# Swaps in an antibody Fv against tRNA 2-thiouridine synthesizing protein A

The target was tRNA 2-thiouridine synthesizing protein A from Hyphomicrobiales.

Target sequence: MAVKRRMAALLPVAGQGAYDTGMKTIPLDLRGLKCPLPVLRVRKALGEAAAGSLLVVECTDPLTSIDLPNLIRETGDAIESRPGEGPVLVFHIRKTASADPREPTP

Starting Fv, numbered sequentially along each chain: VH: QVQLKESGPGLVQPSQTLSLTCTVSGFSLTDYKVNWVRQATGRGLEWMGGVNVKGYANYNSALKSRLTITRDTSKSQVFLKMHSLQSEDTATYYCAREESDGWLNSFGMDAWGQGTTVTVSS VL: DIQMTQSPASLSASLGETVTIECRASEDIDNELAWYQQKPGKSPQLLIYNADNLATGVPSRFSGSGSGTQYSLKINSLQSEDVASYFCQHDIPFPYTFGGGTKLELK

In silico complex, binder last:
Amino acid sequence: MAVKRRMAALLPVAGQGAYDTGMKTIPLDLRGLKCPLPVLRVRKALGEAAAGSLLVVECTDPLTSIDLPNLIRETGDAIESRPGEGPVLVFHIRKTASADPREPTP
Amino acid sequence: QVQLKESGPGLVQPSQTLSLTCTVSGFSLTDYKVNWVRQATGRGLEWMGGVNVKGYANYNSALKSRLTITRDTSKSQVFLKMHSLQSEDTATYYCAREESDGWLNSFGMDAWGQGTTVTVSS
Amino acid sequence: DIQMTQSPASLSASLGETVTIECRASEDIDNELAWYQQKPGKSPQLLIYNADNLATGVPSRFSGSGSGTQYSLKINSLQSEDVASYFCQHDIPFPYTFGGGTKLELK
Repeated sequence: MAVKRRMAALLPVAGQGAYDTGMKTIPLDLRGLKCPLPVLRVRKALGEAAAGSLLVVECTDPLTSIDLPNLIRETGDAIESRPGEGPVLVFHIRKTASADPREPTP
Repeated sequence: QVQLKESGPGLVQPSQTLSLTCTVSGFSLTDYKVNWVRQATGRGLEWMGGVNVKGYANYNSALKSRLTITRDTSKSQVFLKMHSLQSEDTATYYCAREESDGWLNSFGMDAWGQGTTVTVSS
Repeated sequence: DIQMTQSPASLSASLGETVTIECRASEDIDNELAWYQQKPGKSPQLLIYNADNLATGVPSRFSGSGSGTQYSLKINSLQSEDVASYFCQHDIPFPYTFGGGTKLELK
């Protein structure tokens, strides 16, 4: 597919609202994406996010219930909430404090 | 008009620390990422790392243990500091801006500095 | 880390020919790929972003295509100013990596 995926990044209208409120919540709409793409997108978002940020990730691929916890174990971040029942799987992923001394604190 | 300019020492001795500055104009560091990319003579391009619009840095895995990238948005400057230089670090060092949507997508490095050559020799 | 493999490493072509440069990623990068042109003695310049979007000011004889792990840069009707090295680069996930480059020369 040549059409670029911008939906998840466009949901927080350029991030301005969350940026201005002091809240560190990043909504990621990954519905319709199949593995390995949700993992790829979450990995990129974790690389961009400040320590303490909360990623609210919406998925529909059932493999994400295995793949995202495995990714988060690998990165050392935290899953604070896992999906319940339903067609949309919602993960709450907390970017933990980095060992890198140059990363700004929230 | 968008400009980036690298500055720093041209000659450094092995084991010393390299400090480079990228001075930008025509855009804000709060709107664009800035990356450091180097190129040894006659060789390919190597991404070293970059700092995003919120000031967080990411690094090439091979360089991470000795590399720090920071910025000062009020001075429109991005800094590269790399410890423990070796002869293999002899290269031209570029800074380049990168447009992104803030979280997931990149639209490439669309403006580059002219580069600054650093030679590591004893 | 994702490895980017370019082929060929070098090629020679005549004016007016069409050339194609290939880039393969070790993992699916979902079209998050850029192409850069570097003329001798100059800084790199962006040609293509997101696999197939022409950057501002780039002639339409350049085009990009591909998906998944396999991508191509095509130059139609080669001109003398196209003598350069060409690099692909992915931007997902970190760290970014470049391909090894392709040096294009005139016959």

All structures and binding effects here were computed rather than measured, and experiments might disagree.

## 1. VH K54E / VL D91L

VH Lys54 in CDR-H2 had no stable contact, and VL Asp91 in CDR-L3 hydrogen-bonded through its backbone to target Lys44. Applied to the starting design, the swaps favored predicted binding and made the new running best.

In a shifted pose, Glu54 formed a salt bridge with target Lys24, while Leu91 kept the backbone bond. Charge pairing plausibly helped, though neither swap was tested alone.

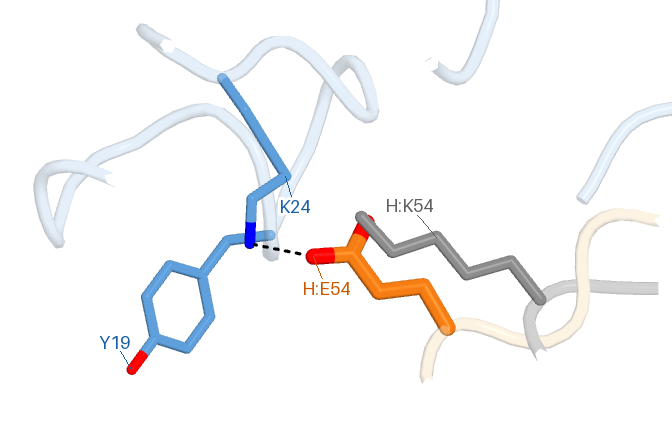
VH K54E near target Tyr19 and Lys24, with the old side chain gray, the new one orange and target residues blue. In every panel, a dashed line is a polar contact in that particular model; some don't hold up in repeat predictions, and the text doesn't count them.

## 2. VH K33S / VH Y56R

VH Lys33 in CDR-H1 paired with target Glu48 but lay near the like-charged Lys44. VH Tyr56 in CDR-H2 rested on target Ala50 and Pro106. The predicted verdict was neutral, and the running best stayed.

The pose moved, and Ser33 held no contact. Arg56 bonded to the backbone of target Gly47 and Ala49 and paired with Glu103, but approached Lys95. Gains and losses may have cancelled.

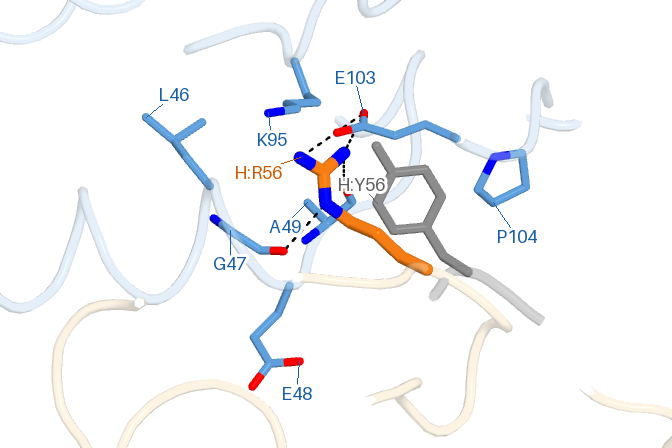
VH Y56R among target Gly47, Glu48, Ala49, Lys95 and Glu103.

## 3. VH G102P / VL P93V

VH Gly102 in CDR-H3 had no lasting contact, while VL Pro93 in CDR-L3 lay against target Leu40 and Arg43. The pair was expected to improve binding greatly and was carried forward.

Pro102 only grazed target Met7 and Ala8, and Val93 packed on Arg43. As the pose shifted, VH Asn58 settled against target Gly47 and VL Asp28 against Pro36. The direct contacts hardly explained so large a gain; adding a rigid proline to one loop and removing one from another may have improved their fit.

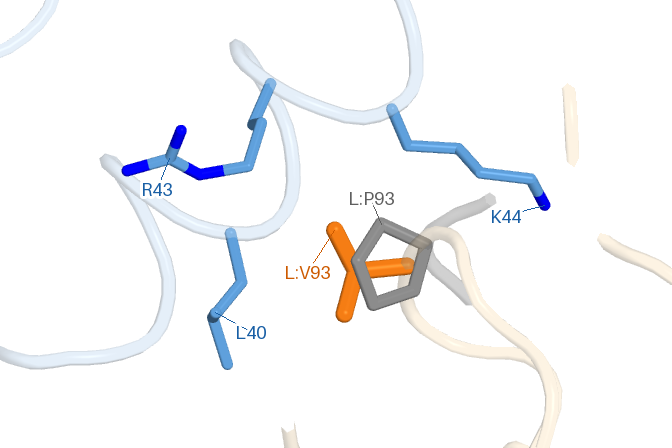
VL P93V beside target Leu40, Arg43 and Lys44.

## 4. VH E54D / VL F94I

VH Glu54 paired with target Lys24, and VL Phe94 in CDR-L3 covered helix residues Lys44, Gly47 and Glu48 of the target. Predicted affinity after the swaps stood far below that of the running best.

The shorter Asp54 lost the salt bridge, Ile94 held no contact, and the pose moved. Both sites may have needed more reach, and a flat ring probably suited the surface left open by the target's glycine.

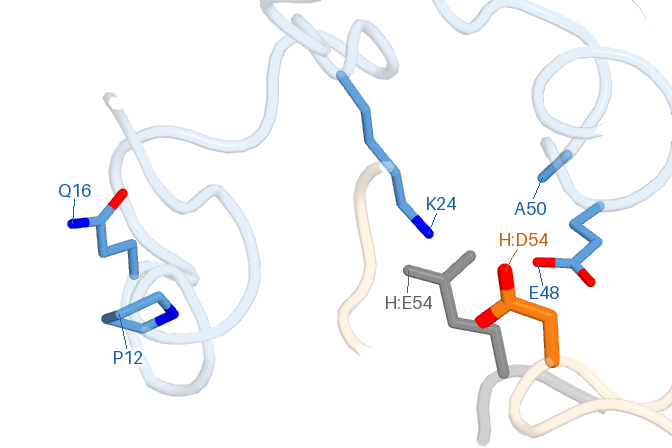
VH E54D with target Lys24, Glu48 and Ala50.

## 5. VH N52K / VH P102D

VH Asn52 in CDR-H2 hydrogen-bonded to both backbone and side chain of target Glu48, and VH Pro102 brushed target Met7 and Ala8. With these swaps, the prediction was for poorer binding.

Lys52 bonded to the backbone of target Gly47 and Glu48 but formed no salt bridge, and Asp102 scarcely reached target Arg5. The shifted pose put VH Glu98 near the like-charged target Glu48 and broke the VH Glu54 salt bridge. Either change could have contributed.

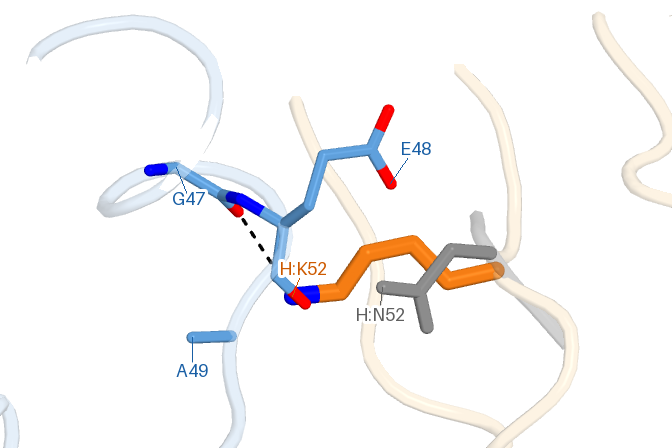
VH N52K beside target Gly47, Glu48 and Ala49.

## 6. VH W103E / VL E32W

VH Trp103 in CDR-H3 lay on target Arg6 and Met7, bonding to the Arg6 backbone. VL Glu32 in CDR-L1 formed a salt bridge with target Arg41. Applied to the running best, the swaps strongly disfavored predicted binding.

Glu103 paired with target Arg6. Trp32 packed on target Arg41 and Lys44 but could not offset their charge, so the lost Arg41 salt bridge was a plausible cause.

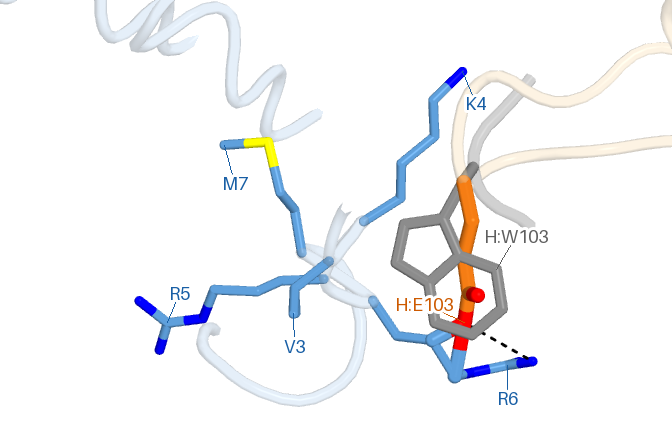
VH W103E near target Arg5, Arg6 and Met7.

## 7. VL D30K / VL I92Q

VL Asp30 in CDR-L1 touched target Leu37 and paired with Arg41, while VL Ile92 in CDR-L3 packed against target Leu40 and Arg41. The predicted verdict was a large loss.

No reliable pose emerged, so new contacts could not be read. Lysine would likely repel target Arg41, and polar glutamine would be a poorer partner for Leu40.

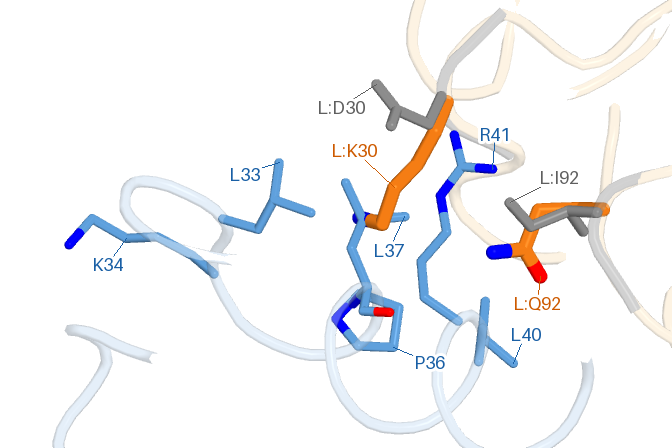
VL D30K / VL I92Q laid onto the earlier design's pose, with target Leu37, Leu40 and Arg41.

## 8. VH T30L / VH W103E

VH Thr30 in CDR-H1 had no regular partner, and VH Trp103 lay on target Arg6 and Met7. The swaps were expected to leave binding about as it was, and neither was kept.

Leu30 also found no partner. Glu103 retained the packing and bonded to the target backbone from Arg6 to Ala8. This apparent tolerance pointed to VL E32W as the likelier source of the loss in variant 6.

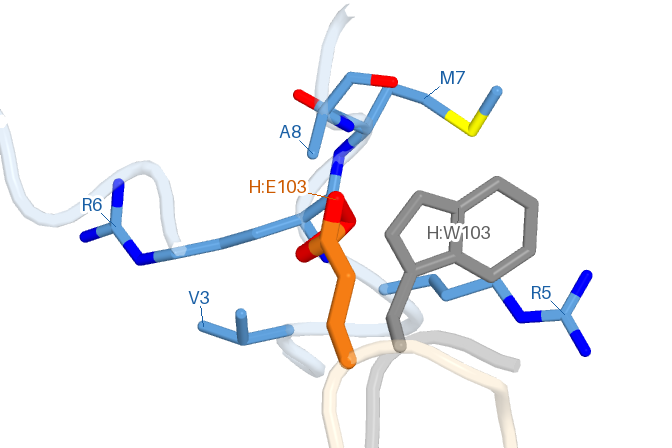
VH W103E alongside target Arg6, Met7 and Ala8.

## 9. VH E54H / VL I92W

VH Glu54 held its salt bridge to target Lys24, and VL Ile92 sat against target Leu40 and Arg41. Modelled affinity after the swaps fell far below that of the running best.

His54 touched target Ala50 instead. Trp92 reached target Leu33, Leu37 and Arg41 but left Leu40, and the displaced pose cost VH Asn52 its bond to the target Glu48 side chain. The ring may have been too bulky, though the lost salt bridge could also have mattered.

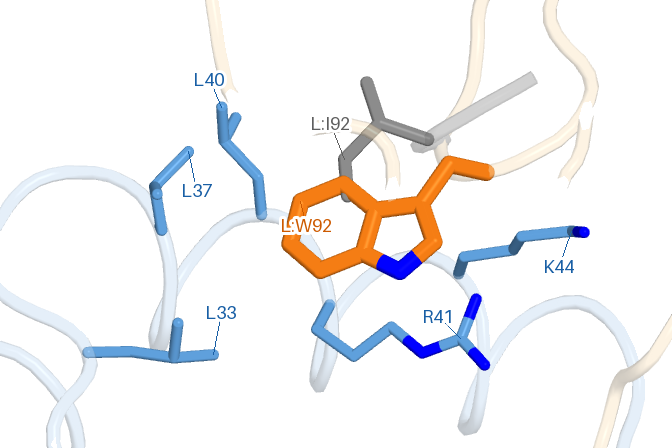
VL I92W among target Leu33, Leu37, Leu40 and Arg41.

## 10. VL E27W / VL N53M

VL Glu27 in CDR-L1 skimmed target Pro36 and Leu40, and VL Asn53 in CDR-L2 had no persistent contact. With both replaced, binding was predicted to be poorer.

Trp27 packed on target Pro36, and Met53 on target Met1. These added hydrophobic contacts did not explain the decline.

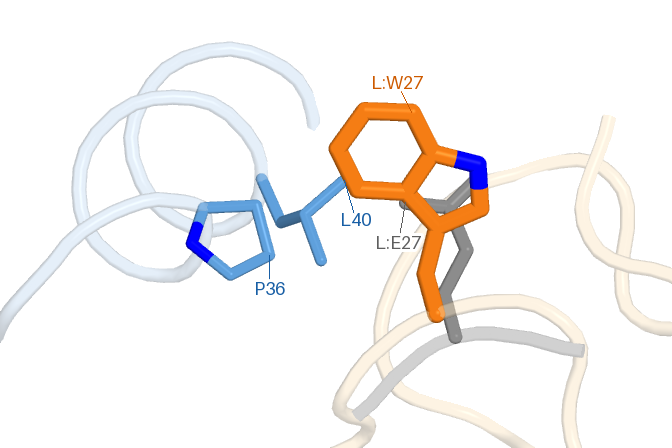
VL E27W near target Pro36 and Leu40.

## 11. VH L104F / VL E27V

VH Leu104 in CDR-H3 touched target Ala45, and VL Glu27 lay at the fringe of target Pro36 and Leu40. Applied to the running best, the swaps favored predicted binding and were both kept.

Phe104 spanned target Ile26 in a strand and Ala45 and Glu48 in the helix, and its backbone bonded to Lys44. VH Tyr56 and Trp103 gained bonds to the backbone of target Ala51 and Pro27, respectively. Val27 remained peripheral, so fuller packing by the ring seemed the likelier explanation, although it was not isolated.

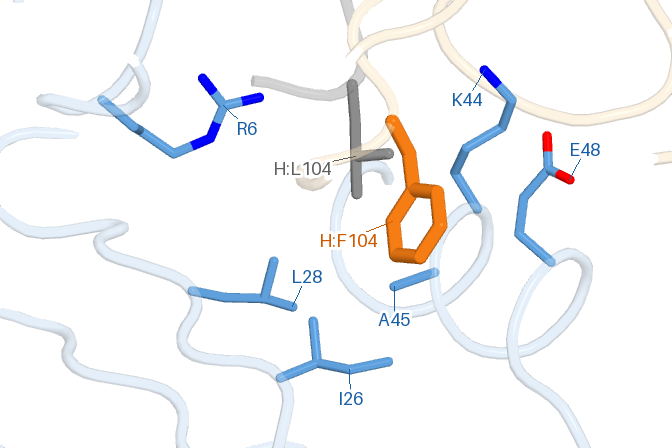
VH L104F among target Ile26, Lys44, Ala45 and Glu48.

## 12. VH Y59F / VL D30P

VH Tyr59 in CDR-H2 leaned on target Arg102. VL Asp30 packed on target Leu37 and Arg41, pairing with the latter. The computed verdict was a heavy loss.

Phe59 lost contact, and Pro30 touched only target Leu33. In the altered pose, the backbones of VH framework residues Lys64 and Leu67 released target Arg102. Disrupting the hold on either arginine could have been costly.

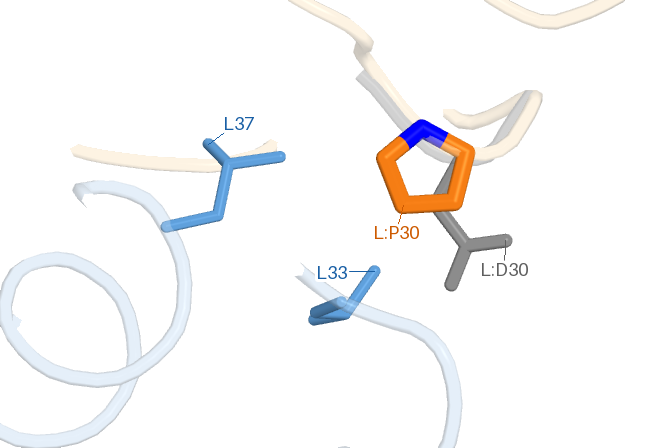
VL D30P near target Leu33 and Leu37, with the old binder laid onto the new pose.

## 13. VH N52K / VL D28L

VH Asn52 gripped target Glu48 through backbone and side chain, and VL Asp28 in CDR-L1 touched target Leu37. The pair was expected to weaken binding.

Leu28 kept that contact. Lys52 bonded to the target Gly47 backbone and only packed on Glu48, while the shifted pose again brought VH Glu98 near that acid. The resemblance to variant 5 suggested that lysine was too long for this site.

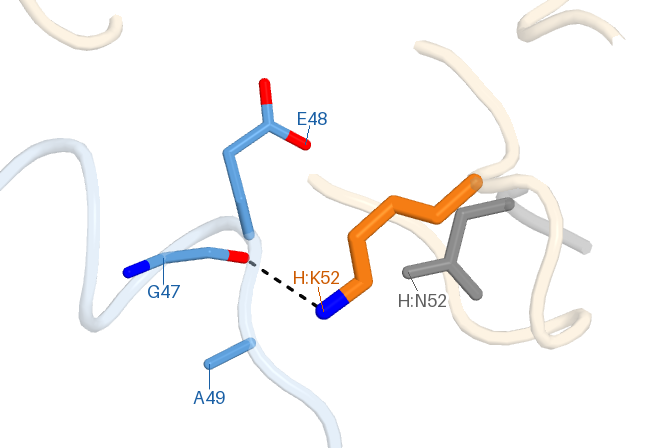
VH N52K next to target Gly47, Glu48 and Ala49.

## 14. VH G55E / VL E32P

VH Gly55 in CDR-H2 just reached target Pro104, and VL Glu32 paired with target Arg41. Predicted affinity after the swaps stood far below that of the running best.

Neither new residue held a contact, and the pose moved. As in variant 6, an Arg41 salt bridge disappeared, though removing a glycine and inserting a proline could also have strained the loops.

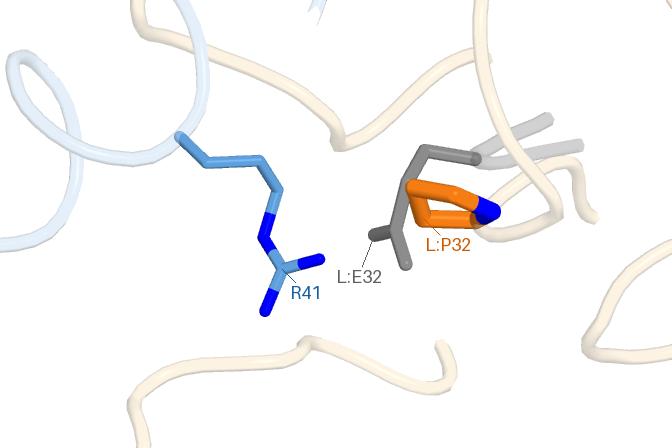
VL E32P with target Arg41.

## 15. VL D30W / VL F94E

VL Asp30 engaged target Leu37 and Arg41, and VL Phe94 covered target Lys44, Gly47 and Glu48. With these swaps, the prediction was for much poorer binding.

The complex could not be placed with confidence. Trp30 presumably forfeited the salt bridge, while Glu94 would have replaced a packing ring with an acid near target Glu48.

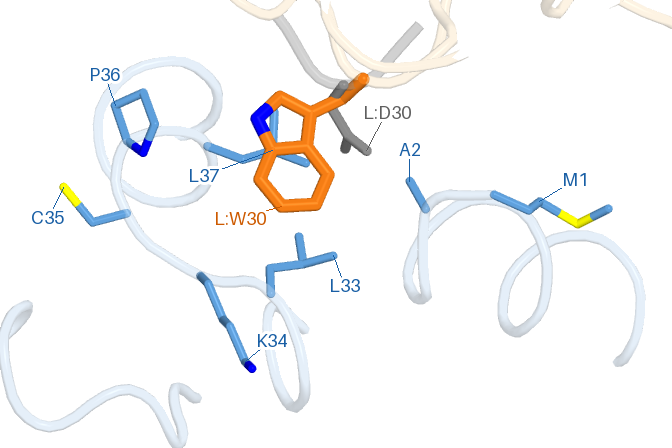
VL D30W near target Leu33, Pro36 and Leu37.

## The final design

Variant 11 was the overall best, with a confidently modelled interface and far better predicted binding than the start. It carried VH K54E / G102P / L104F and VL E27V / D91L / P93V.

Final sequence: VH: QVQLKESGPGLVQPSQTLSLTCTVSGFSLTDYKVNWVRQATGRGLEWMGGVNVEGYANYNSALKSRLTITRDTSKSQVFLKMHSLQSEDTATYYCAREESDPWFNSFGMDAWGQGTTVTVSS VL: DIQMTQSPASLSASLGETVTIECRASVDIDNELAWYQQKPGKSPQLLIYNADNLATGVPSRFSGSGSGTQYSLKINSLQSEDVASYFCQHLIVFPYTFGGGTKLELK

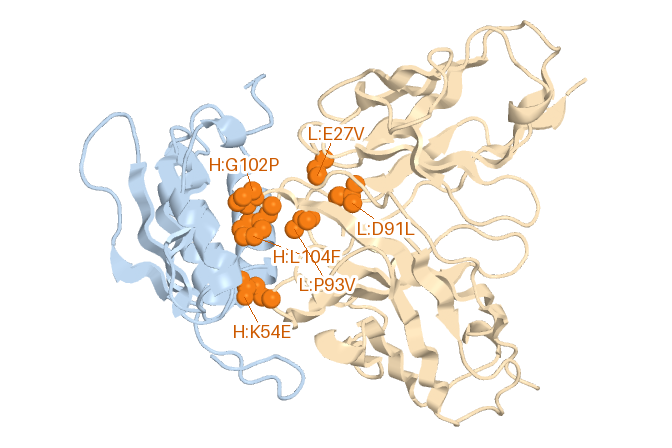
The whole final complex, with the target pale blue, the binder pale orange and side chains differing from the start as orange spheres.

## What this target wants

The predictions favored a binder gripping the target helix from Leu37 to Glu48, though paired swaps left individual roles as inferences. Target Arg41 was best met by two acids, VL Asp30 and Glu32; every variant replacing either fared far worse. Along the helix, the models preferred branched hydrophobic side chains at VL 92 and 93, and phenylalanine at VL 94 and VH 104. Compact, polar VH Asn52 suited target Glu48, and VH Tyr59 helped hold target Arg102.

Proline at VH 102 accompanied the largest predicted gain. Glutamate was preferred at VH 54, although its salt bridge to target Lys24 was not among the final contacts. VH 103 appeared more forgiving.

The predictions argued against positive charge facing target Arg41, lysine at VH 52, glutamine or tryptophan at VL 92, and loss of the VL 94 ring. Extra contacts alone did not ensure better predicted binding.